A glutamate near the start of the target chain stands out at this site, a negative charge on a helix beside a patch of nonpolar side chains. The target is a DUF6950 domain-containing protein from Phyllobacteriaceae, and the binder is an 89-residue minibinder. All structures and effects on binding here are a model's predictions, and none has been measured.

Target sequence: MIVEEFIAAEAAKPFAWARDDCTMMCDRWVRLCRGVSPVTAGLILYHDRETAFALLPRLPQLMNRGMRRAGVETTSEPLAGDVGLVVFGDRIGPALHAGAHWITRHEDGFMAAPLKNFWKAWAI

Starting binder: MSDDDKPVSIEEKDAIERLLDERAGDDPPAKAYIRSVFDRIRKRGMTREKFRRAVKFVRLLAMYAPPDQVFVITRDQFDGEGDILEKLQ

Modelled complex:
Amino acid sequence: MIVEEFIAAEAAKPFAWARDDCTMMCDRWVRLCRGVSPVTAGLILYHDRETAFALLPRLPQLMNRGMRRAGVETTSEPLAGDVGLVVFGDRIGPALHAGAHWITRHEDGFMAAPLKNFWKAWAI
Amino acid sequence: MSDDDKPVSIEEKDAIERLLDERAGDDPPAKAYIRSVFDRIRKRGMTREKFRRAVKFVRLLAMYAPPDQVFVITRDQFDGEGDILEKLQ
């Protein structure tokens, strides 16, 4: 499955905290590609909007732990299908490299950011 | 087997790439993006349903997502796209 196909299938689902959000979309992609879950390995635990927002300041560290435990290596030159921590305005969040943009979930659909906006990325 | 489960042909992949490239017009970043995706699409078998989904997303990014800005793609924009394979008829 190419990442564009995956994102299009994800677009058919409405946004939902702890199920169909930025983090969970990226986790599903890593599970599909690698058979491992960074969310599970990193003990990234939340169940609603409030607990998700409380987690946000620690999400970069938790994602890094999850990816490391899952055996997923970092890359300084991300390619289509890779996962990144990406700047979307005033926040950093998980996103998928879609070839020309980083793509993440937004409550109204999807948000795209320039490729240069990544802070850290993993080769999937 | 439903039509959606049948593989998309190489000829159909090539024809859709050409259609999208033409629609991108004088926009080298969009043309490069379309080529990059279709190079990956050609390396895999893909059902017609999966191909339609991928192409819908590629169209939205190529036509409406500037490379230097943060941009929101709404569900209404995504749901408004038609079936690209019908354009080959």
């Amino acid at each position: 499955m190419i990442v564009e196909e995956f994102i299009a299938a994800e677009a058919a689902k409405p946004f939902a905290w702890a199920r169909d959000d930025c983090t969970m979309m990226c986790d599903r992609w890593v599970r599909l590609c690698r058979g491992v879950s960074p969310v599970t390995a990193g003990l990234i635990l939340y169940h609603d909007r409030e607990t998700a927002f409380a987690l946000l300041p620690r999400l970069p560290q938790l994602m890094n732990r999850g990816m490391r435990r899952a055996g997923v290596e970092t890359t300084s030159e991300p390619l289509a299908g890779d996962v990144g921590l990406v700047v979307f305005g005033d926040r950093i969040g998980p996103a998928l490299h879609a070839g020309a943009h980083w793509i993440t979930r937004h409550e109204d659909g999807f948000m795209a950011a320039p490729l240069k906006n990544f802070w850290k990325a993993w080769a999937i | 087997m439903s039509d959606d489960d049948k593989p998309v042909s190489i000829e159909e992949k090539d024809a859709i790439e050409r259609l999208l490239d033409e629609r991108a017009g004088d926009d080298p970043p969009a043309k490069a993006y379309i080529r990059s995706v279709f190079d990956r699409i050609r390396k895999r078998g893909m059902t017609r349903e999966k191909f339609r989904r991928a192409v819908k997303f590629v169209r939205l990014l190529a036509m409406y997502a500037p490379p230097d800005q943060v941009f929101v793609i709404t569900r209404d924009q995504f749901d408004g796209e038609g079936d690209i394979l019908e354009k080959l008829q």

That glutamate is the target's E4. The binder lays its second and third helices against E4 and its neighbours, and pairs a short strand with the target's F110 and A112. Every swap below changes the binder, and each step is compared with the current lead, initially the starting design.

Problem: What happens with F57->R in the third helix, plus Q69->H and V70->K in the loop after it?

Solution: The design ranks far worse. The model cannot place it reliably, so only the old contacts offer clues. F57 rested on the target's E4, I7, A98 and I103, and V70 on F88, M111 and A113, while Q69 was peripheral. Positive charges on two largely nonpolar patches may be the trouble.

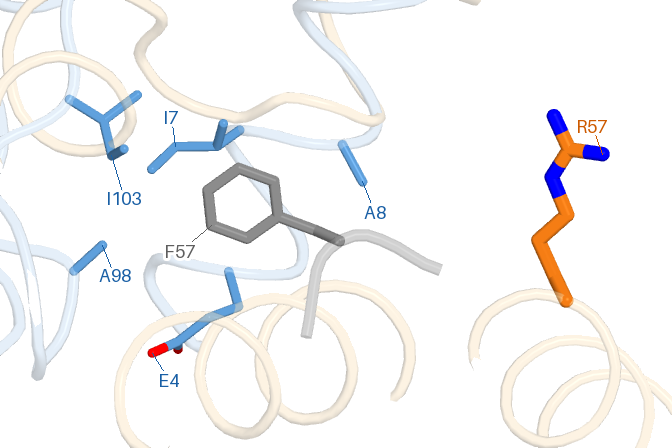
F57->R overlaid on the earlier pose near target E4, I7, A98 and I103, with the old side chain gray, the new one orange and the target blue. Only one of the repeated predictions is pictured each time, with dashes for its possible hydrogen bonds; the text goes by what most predictions agree on, which may be fewer bonds.

Problem: How does F57->E fare alongside the loop swap P67->N and F78->N in the fourth helix?

Solution: This is a far poorer predicted binder, with no dependable placement. Glutamate would bring a like charge near the target's E4, and asparagine removes the ring that covered target A8 and A11. Either could hurt; P67 made little contact.

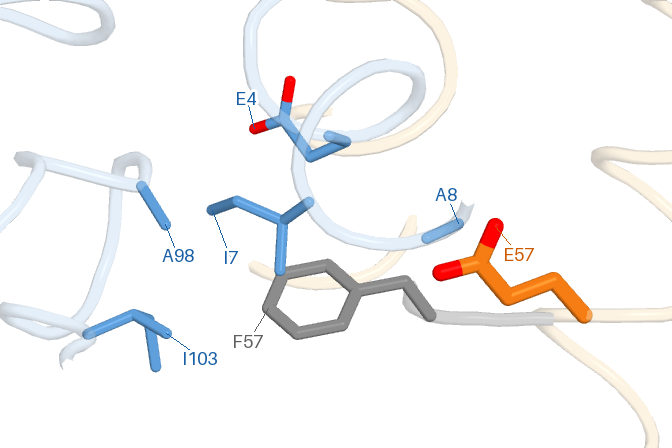
F57->E overlaid on the earlier pose near target E4, I7 and I103.

Problem: What comes of V37->Y in the second helix, R44->K just beyond it and I73->T in the strand?

Solution: The combination is predicted to be very damaging. No clear complex emerges. V37 lay against the target's E4, where tyrosine may be too bulky. R44 hydrogen-bonded to the backbone of target M1, and I73 to that of F110. Threonine could keep that strand bond, so the cause is uncertain.

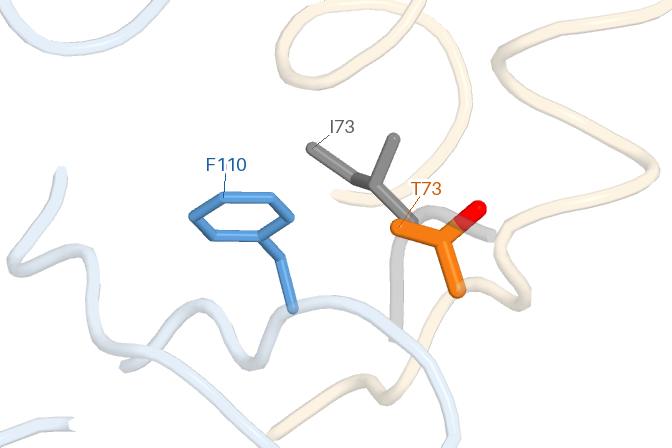
I73->T beside target F110.

Problem: Do K50->R and R53->Q in the third helix, with A65->L in the following loop, change the prediction?

Solution: The design ranks far worse, and its position on the target becomes uncertain. K50 formed a salt bridge with target E5, which arginine could in principle preserve. R53 only brushed target A8 and A9, and A65 only H101. These contacts do not explain the drop.

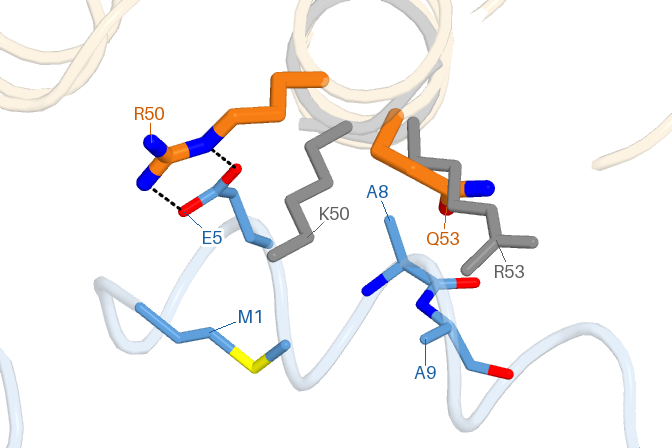
K50->R and R53->Q near target E5, A8 and A9.

Problem: What about R40->E in the second helix, with F57->N and the strand swap V72->I?

Solution: The variant is predicted to bind far worse. Reversing the charge at 40 removes a salt bridge to the target's E4. N57 hydrogen-bonds to the backbone of E4 but no longer reaches A98 or I103. I72 adds target M111 to its contact with H106, and binder Y33 gains hydrogen bonds, apparently too little compensation.

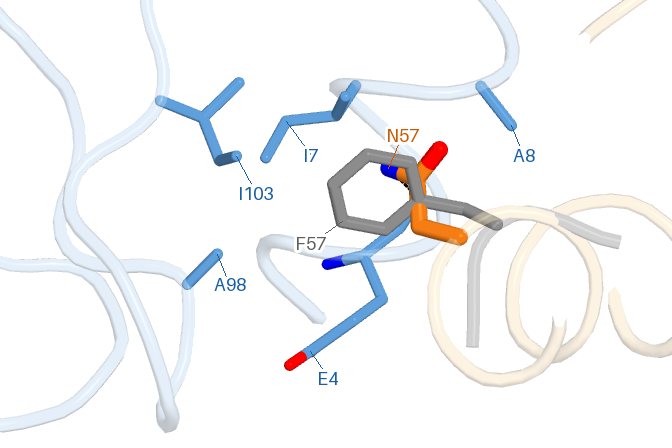
F57->N among target E4, I7, A98 and I103.

Problem: Where do R44->I, R53->F and the strand swap F71->L leave the design?

Solution: It ranks far worse. I44 gives up the hydrogen bond to target M1, F53 settles on A8, and L71 keeps the backbone bond to A112. Elsewhere, binder M46 leaves target I2 and binder V70 leaves M111. Looser packing may matter, but no single swap can be blamed.

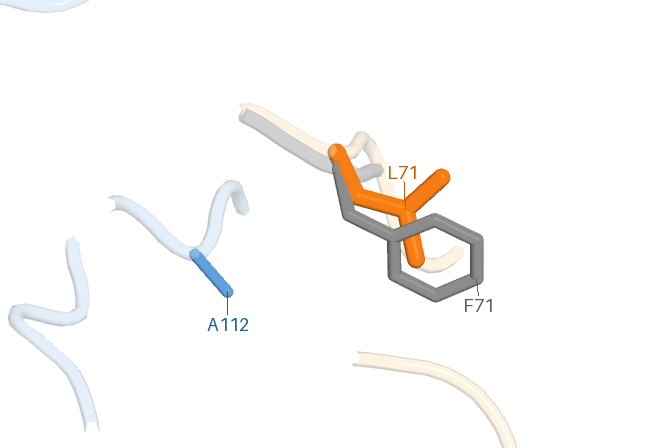
F71->L beside target A112.

Problem: How do P67->D, V70->T and V72->M, in and before the strand, compare?

Solution: They make a poorer predicted binder. D67 stays peripheral, and the more polar T70 keeps target F88 but loses M111 and A113. M72 reaches F110 as well as H106, while binder M46 and F57 lose target I2 and A98. The lost packing plausibly outweighs the gain.

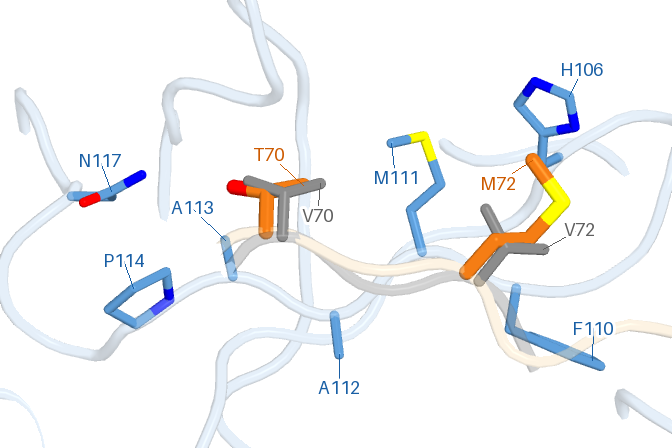
V70->T and V72->M near target H106, F110, M111 and A113.

Problem: What follows from L61->N in the third helix, with the loop swaps P66->A and Q69->I?

Solution: The set is predicted to be severely damaging, leaving no trustworthy pose. L61 covered the target's I103, a poor partner for a polar amide. P66 made a backbone hydrogen bond to target H101, and its ring may have held the loop in shape. Q69 was marginal.

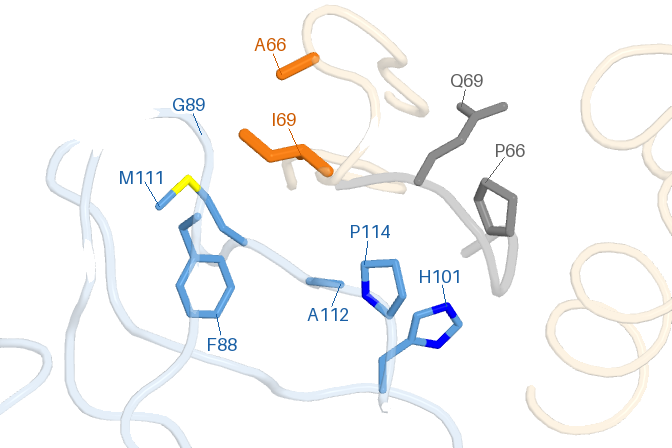
Q69->I and P66->A near target H101, A112 and P114.

Problem: What is the effect of V37->A, R53->G and V70->E?

Solution: The design ranks better and becomes the current lead, carrying all three swaps forward. E70 still lies on target F88 and A113 and adds a hydrogen bond to the backbone of G89, so a carboxylate seems to suit the edge of this patch. A37 and G53 make little contact. Binder R40 gains target I2, R75 gains P14, and A54 shifts from E5 to E4. The credit cannot be divided.

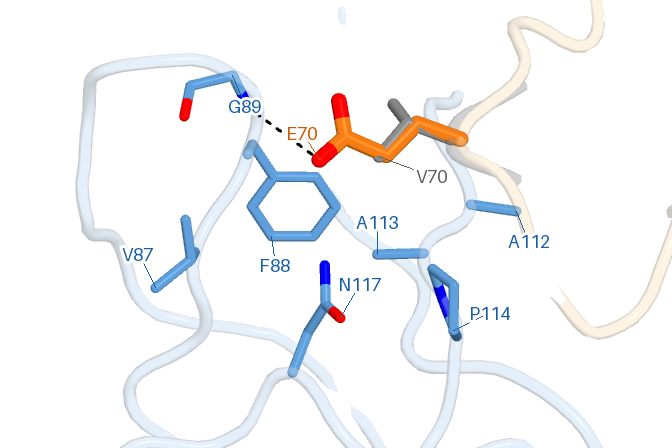
V70->E near target F88, G89 and A113.

Problem: How does the new lead respond to I41->K in the second helix, R44->F and V72->I?

Solution: Predicted binding is far worse, and the model finds no convincing arrangement. I41 and R44 both leaned on the target's I2, and V72 on H106. A charge in place of isoleucine, or a bulky ring at 44, may disturb the corner around I2.

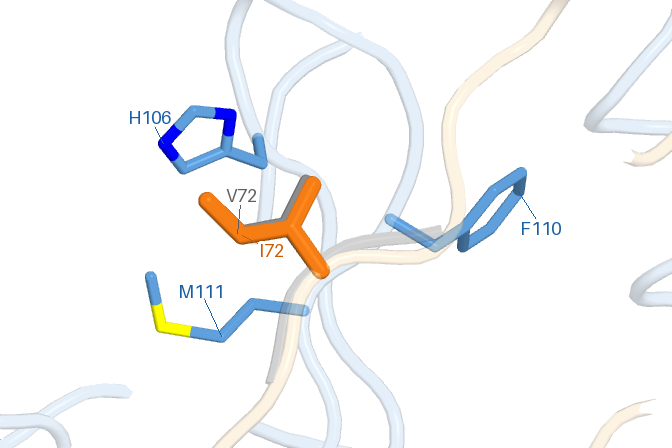
V72->I near target H106, F110 and M111.

Problem: What do I41->V, A54->V and F57->L bring, in the second and third helices?

Solution: They yield a better predicted binder, which takes over as the current lead. V54 spans target E4 and E5, where alanine covered only E4. L57 keeps E4 and I7 but gives up A98 and I103, and binder V41 and M46 ease away from I2. Asparagine at 57 had a similar reach in a losing design, so leucine's nonpolar character may matter, though the accompanying swaps differ.

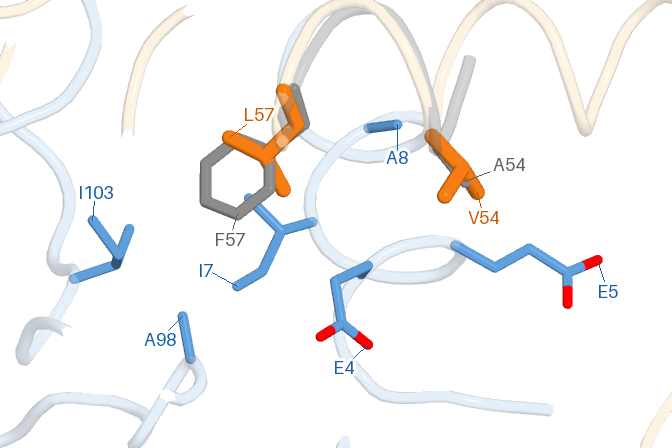
F57->L and A54->V near target E4, E5 and I7.

Problem: What results from R44->S, K50->N and V72->I?

Solution: The ranking is about the same, so the lead stays. S44 largely lets go of target M1 and I2, while binder M46 returns to I2. N50 trades the salt bridge with target E5 for a hydrogen bond, and I72 adds M111. Since V72->I is tolerated here, its companions probably drove the earlier losses.

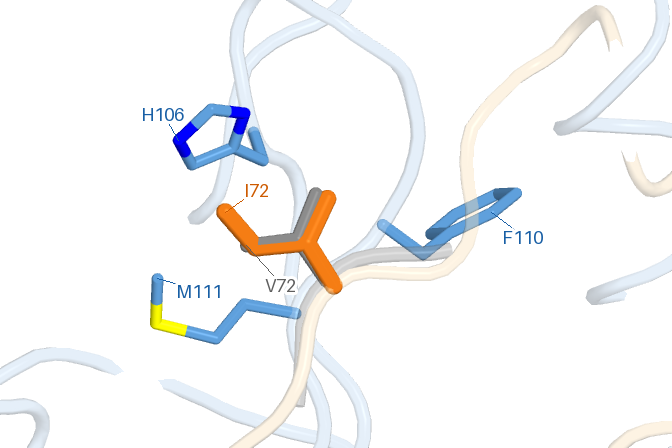
V72->I beside target H106, F110 and M111.

Problem: How do the loop swaps A65->H and Q69->V fare with R75->D in the fourth helix?

Solution: The variant ranks far worse and has no reliable pose. A65 sat against target H101 with a backbone hydrogen bond, and histidine may crowd that spot. R75 lay on target P14 and bonded backbone to backbone with D108, which an aspartate might repel. Q69 contributed little contact.

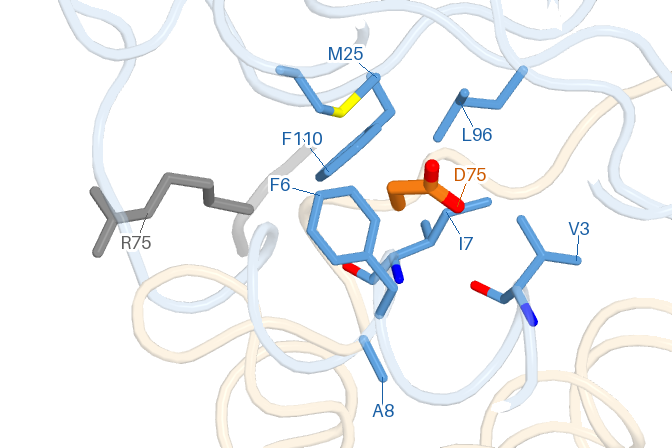
R75->D overlaid on the earlier pose, with target F6, I7 and F110 among the residues drawn.

Problem: What happens with Y33->W in the second helix, L61->V and the loop swap D68->V?

Solution: The design is predicted to bind far worse. Its placement is unresolved, but Y33 had fitted against target G99 and A100, where tryptophan may lack room. Valine may fall short of target I103, which L61 covered, and suits a helix less well. D68 only skimmed target P14's distant counterpart in the sequence, P114.

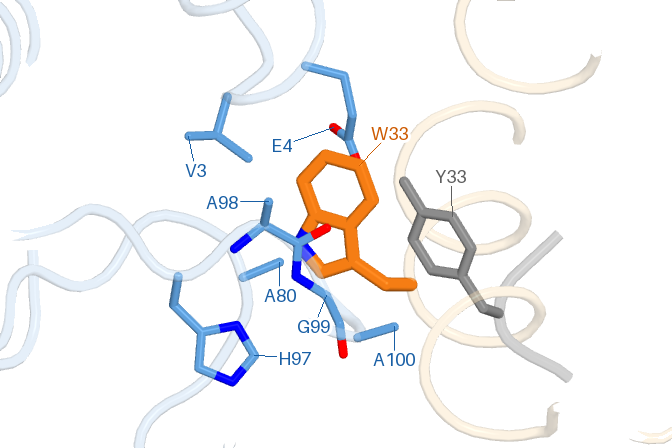
Y33->W overlaid on the earlier pose near target A98, G99 and A100.

Problem: What about R44->S, with R59->L in the third helix and Y64->Q in the loop beyond?

Solution: The trio is predicted to be advantageous and is kept in the current lead. S44 again recedes as binder M46 meets target I2, and position 59 has no lasting target contact. Around the target's H101, binder Q64 and L61 gain backbone hydrogen bonds and P67 packs in, while A65 lets go. Binder Y33 loses target G99. The loop rearrangement may explain the gain, though no swap is isolated.

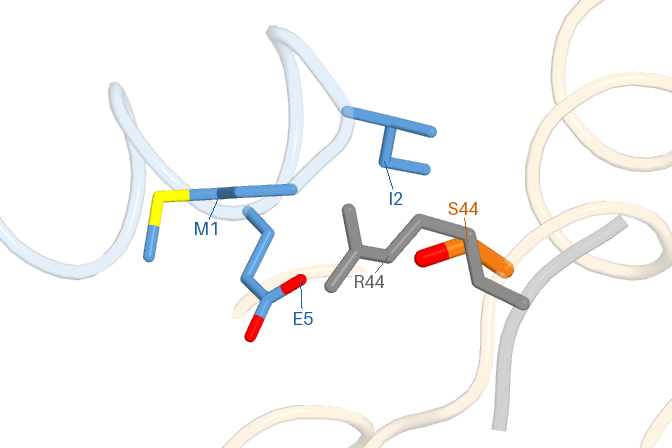
R44->S near target M1, I2 and E5.

Problem: How do I10->L in the first helix, the loop swap T47->P and R75->P perform?

Solution: The design ranks worse. Positions 10 and 47 lie away from the interface. R75 hydrogen-bonded to the backbones of target A12 and D108 and covered P14, whereas P75 only grazes D108 and G109. Proline lacks both arginine's reach and a backbone NH, making it the likely cause.

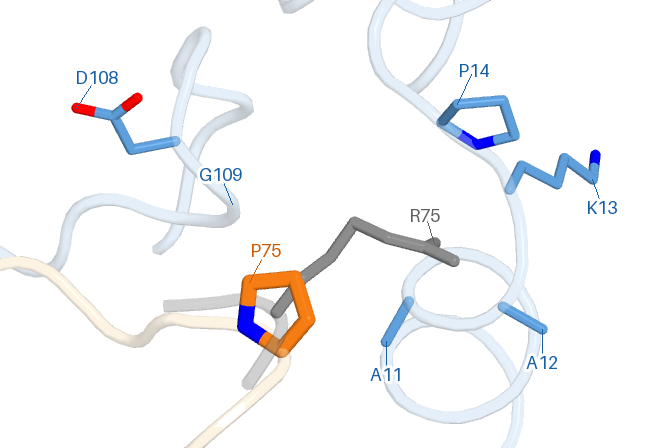
R75->P near target A12, P14 and D108.

Problem: What if R75->P comes with P7->E near the binder's start and K87->E in its last helix?

Solution: This too is a poorer predicted binder. Neither glutamate holds a target contact, and P75 loses the same interactions. Binder Q64 and P67 also release target H101 as A65 returns to it. A second decline with different companions strengthens the case against proline here.

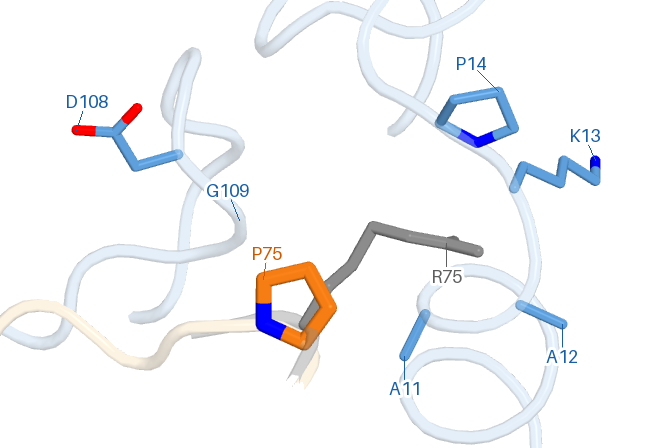
R75->P beside target A12, P14, D108 and G109.

Problem: What do Q64->N, E70->K and F71->W do?

Solution: They are predicted to be very damaging, and no credible pose remains. Q64 bonded to target H101. E70 bonded to the backbone of G89, and lysine cannot accept a hydrogen bond as its carboxylate can. F71 fitted against target H101 and A112, where tryptophan may be too large. Both designs with lysine at 70 fare badly, always in company.

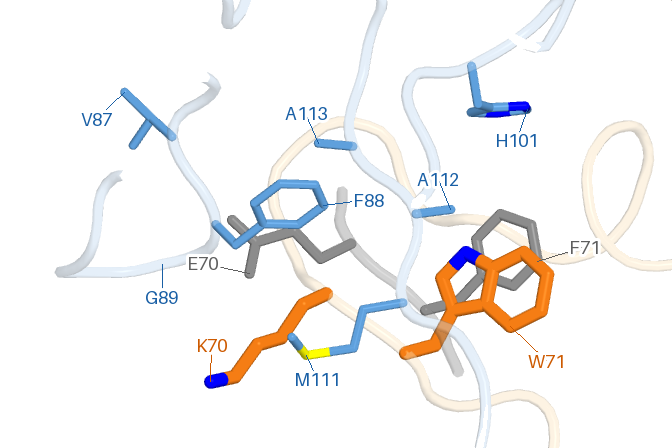
E70->K and F71->W near target F88, G89, H101 and A112.

The best design overall combines V37->A, I41->V, R44->S, R53->G, A54->V, F57->L, R59->L, Y64->Q and V70->E. It ranks far better than the start, and its interface is predicted with confidence.

Final binder: MSDDDKPVSIEEKDAIERLLDERAGDDPPAKAYIRSAFDRVRKSGMTREKFRGVVKLVLLLAMQAPPDQEFVITRDQFDGEGDILEKLQ

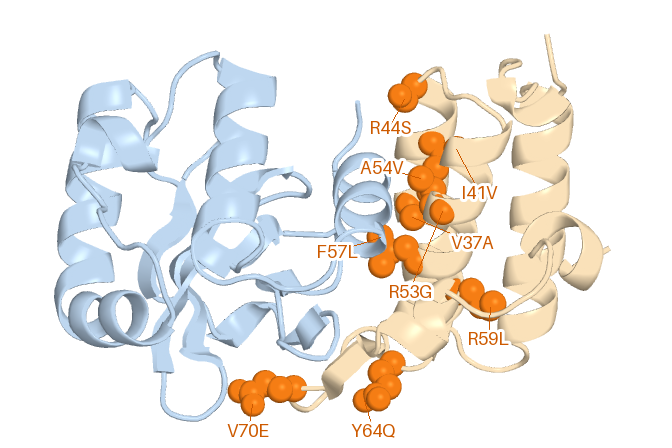
The whole final complex, with the target pale blue, the binder pale orange and side chains that differ from the start as orange spheres.

Because swaps came in groups, the lessons for single positions are inferences. On the target's helix, the predictions favor arginine at binder position 40 facing E4, and lysine at 50 facing E5, with asparagine apparently tolerated. They favor nonpolar side chains nearby: M46 on target I2, V54 on E4 and E5, L57 on E4 and I7, L61 on I103, and F78 on A11.

Around the target's H101, they favor binder Y33, P67 and F71 for packing, and backbone hydrogen bonds from L61 and Q64. The binder's strand should stay paired through 71 and 73 with target A112 and F110. Valine or isoleucine suits 72, glutamate at 70 reaches target G89, and R75 ties together A12, P14 and D108.

The predictions argue most directly against proline at 75. They also suggest avoiding charged or polar residues at 57, shorter side chains at 61, acids at 40 or 75, lysine at 70 and tryptophan at 33 or 71.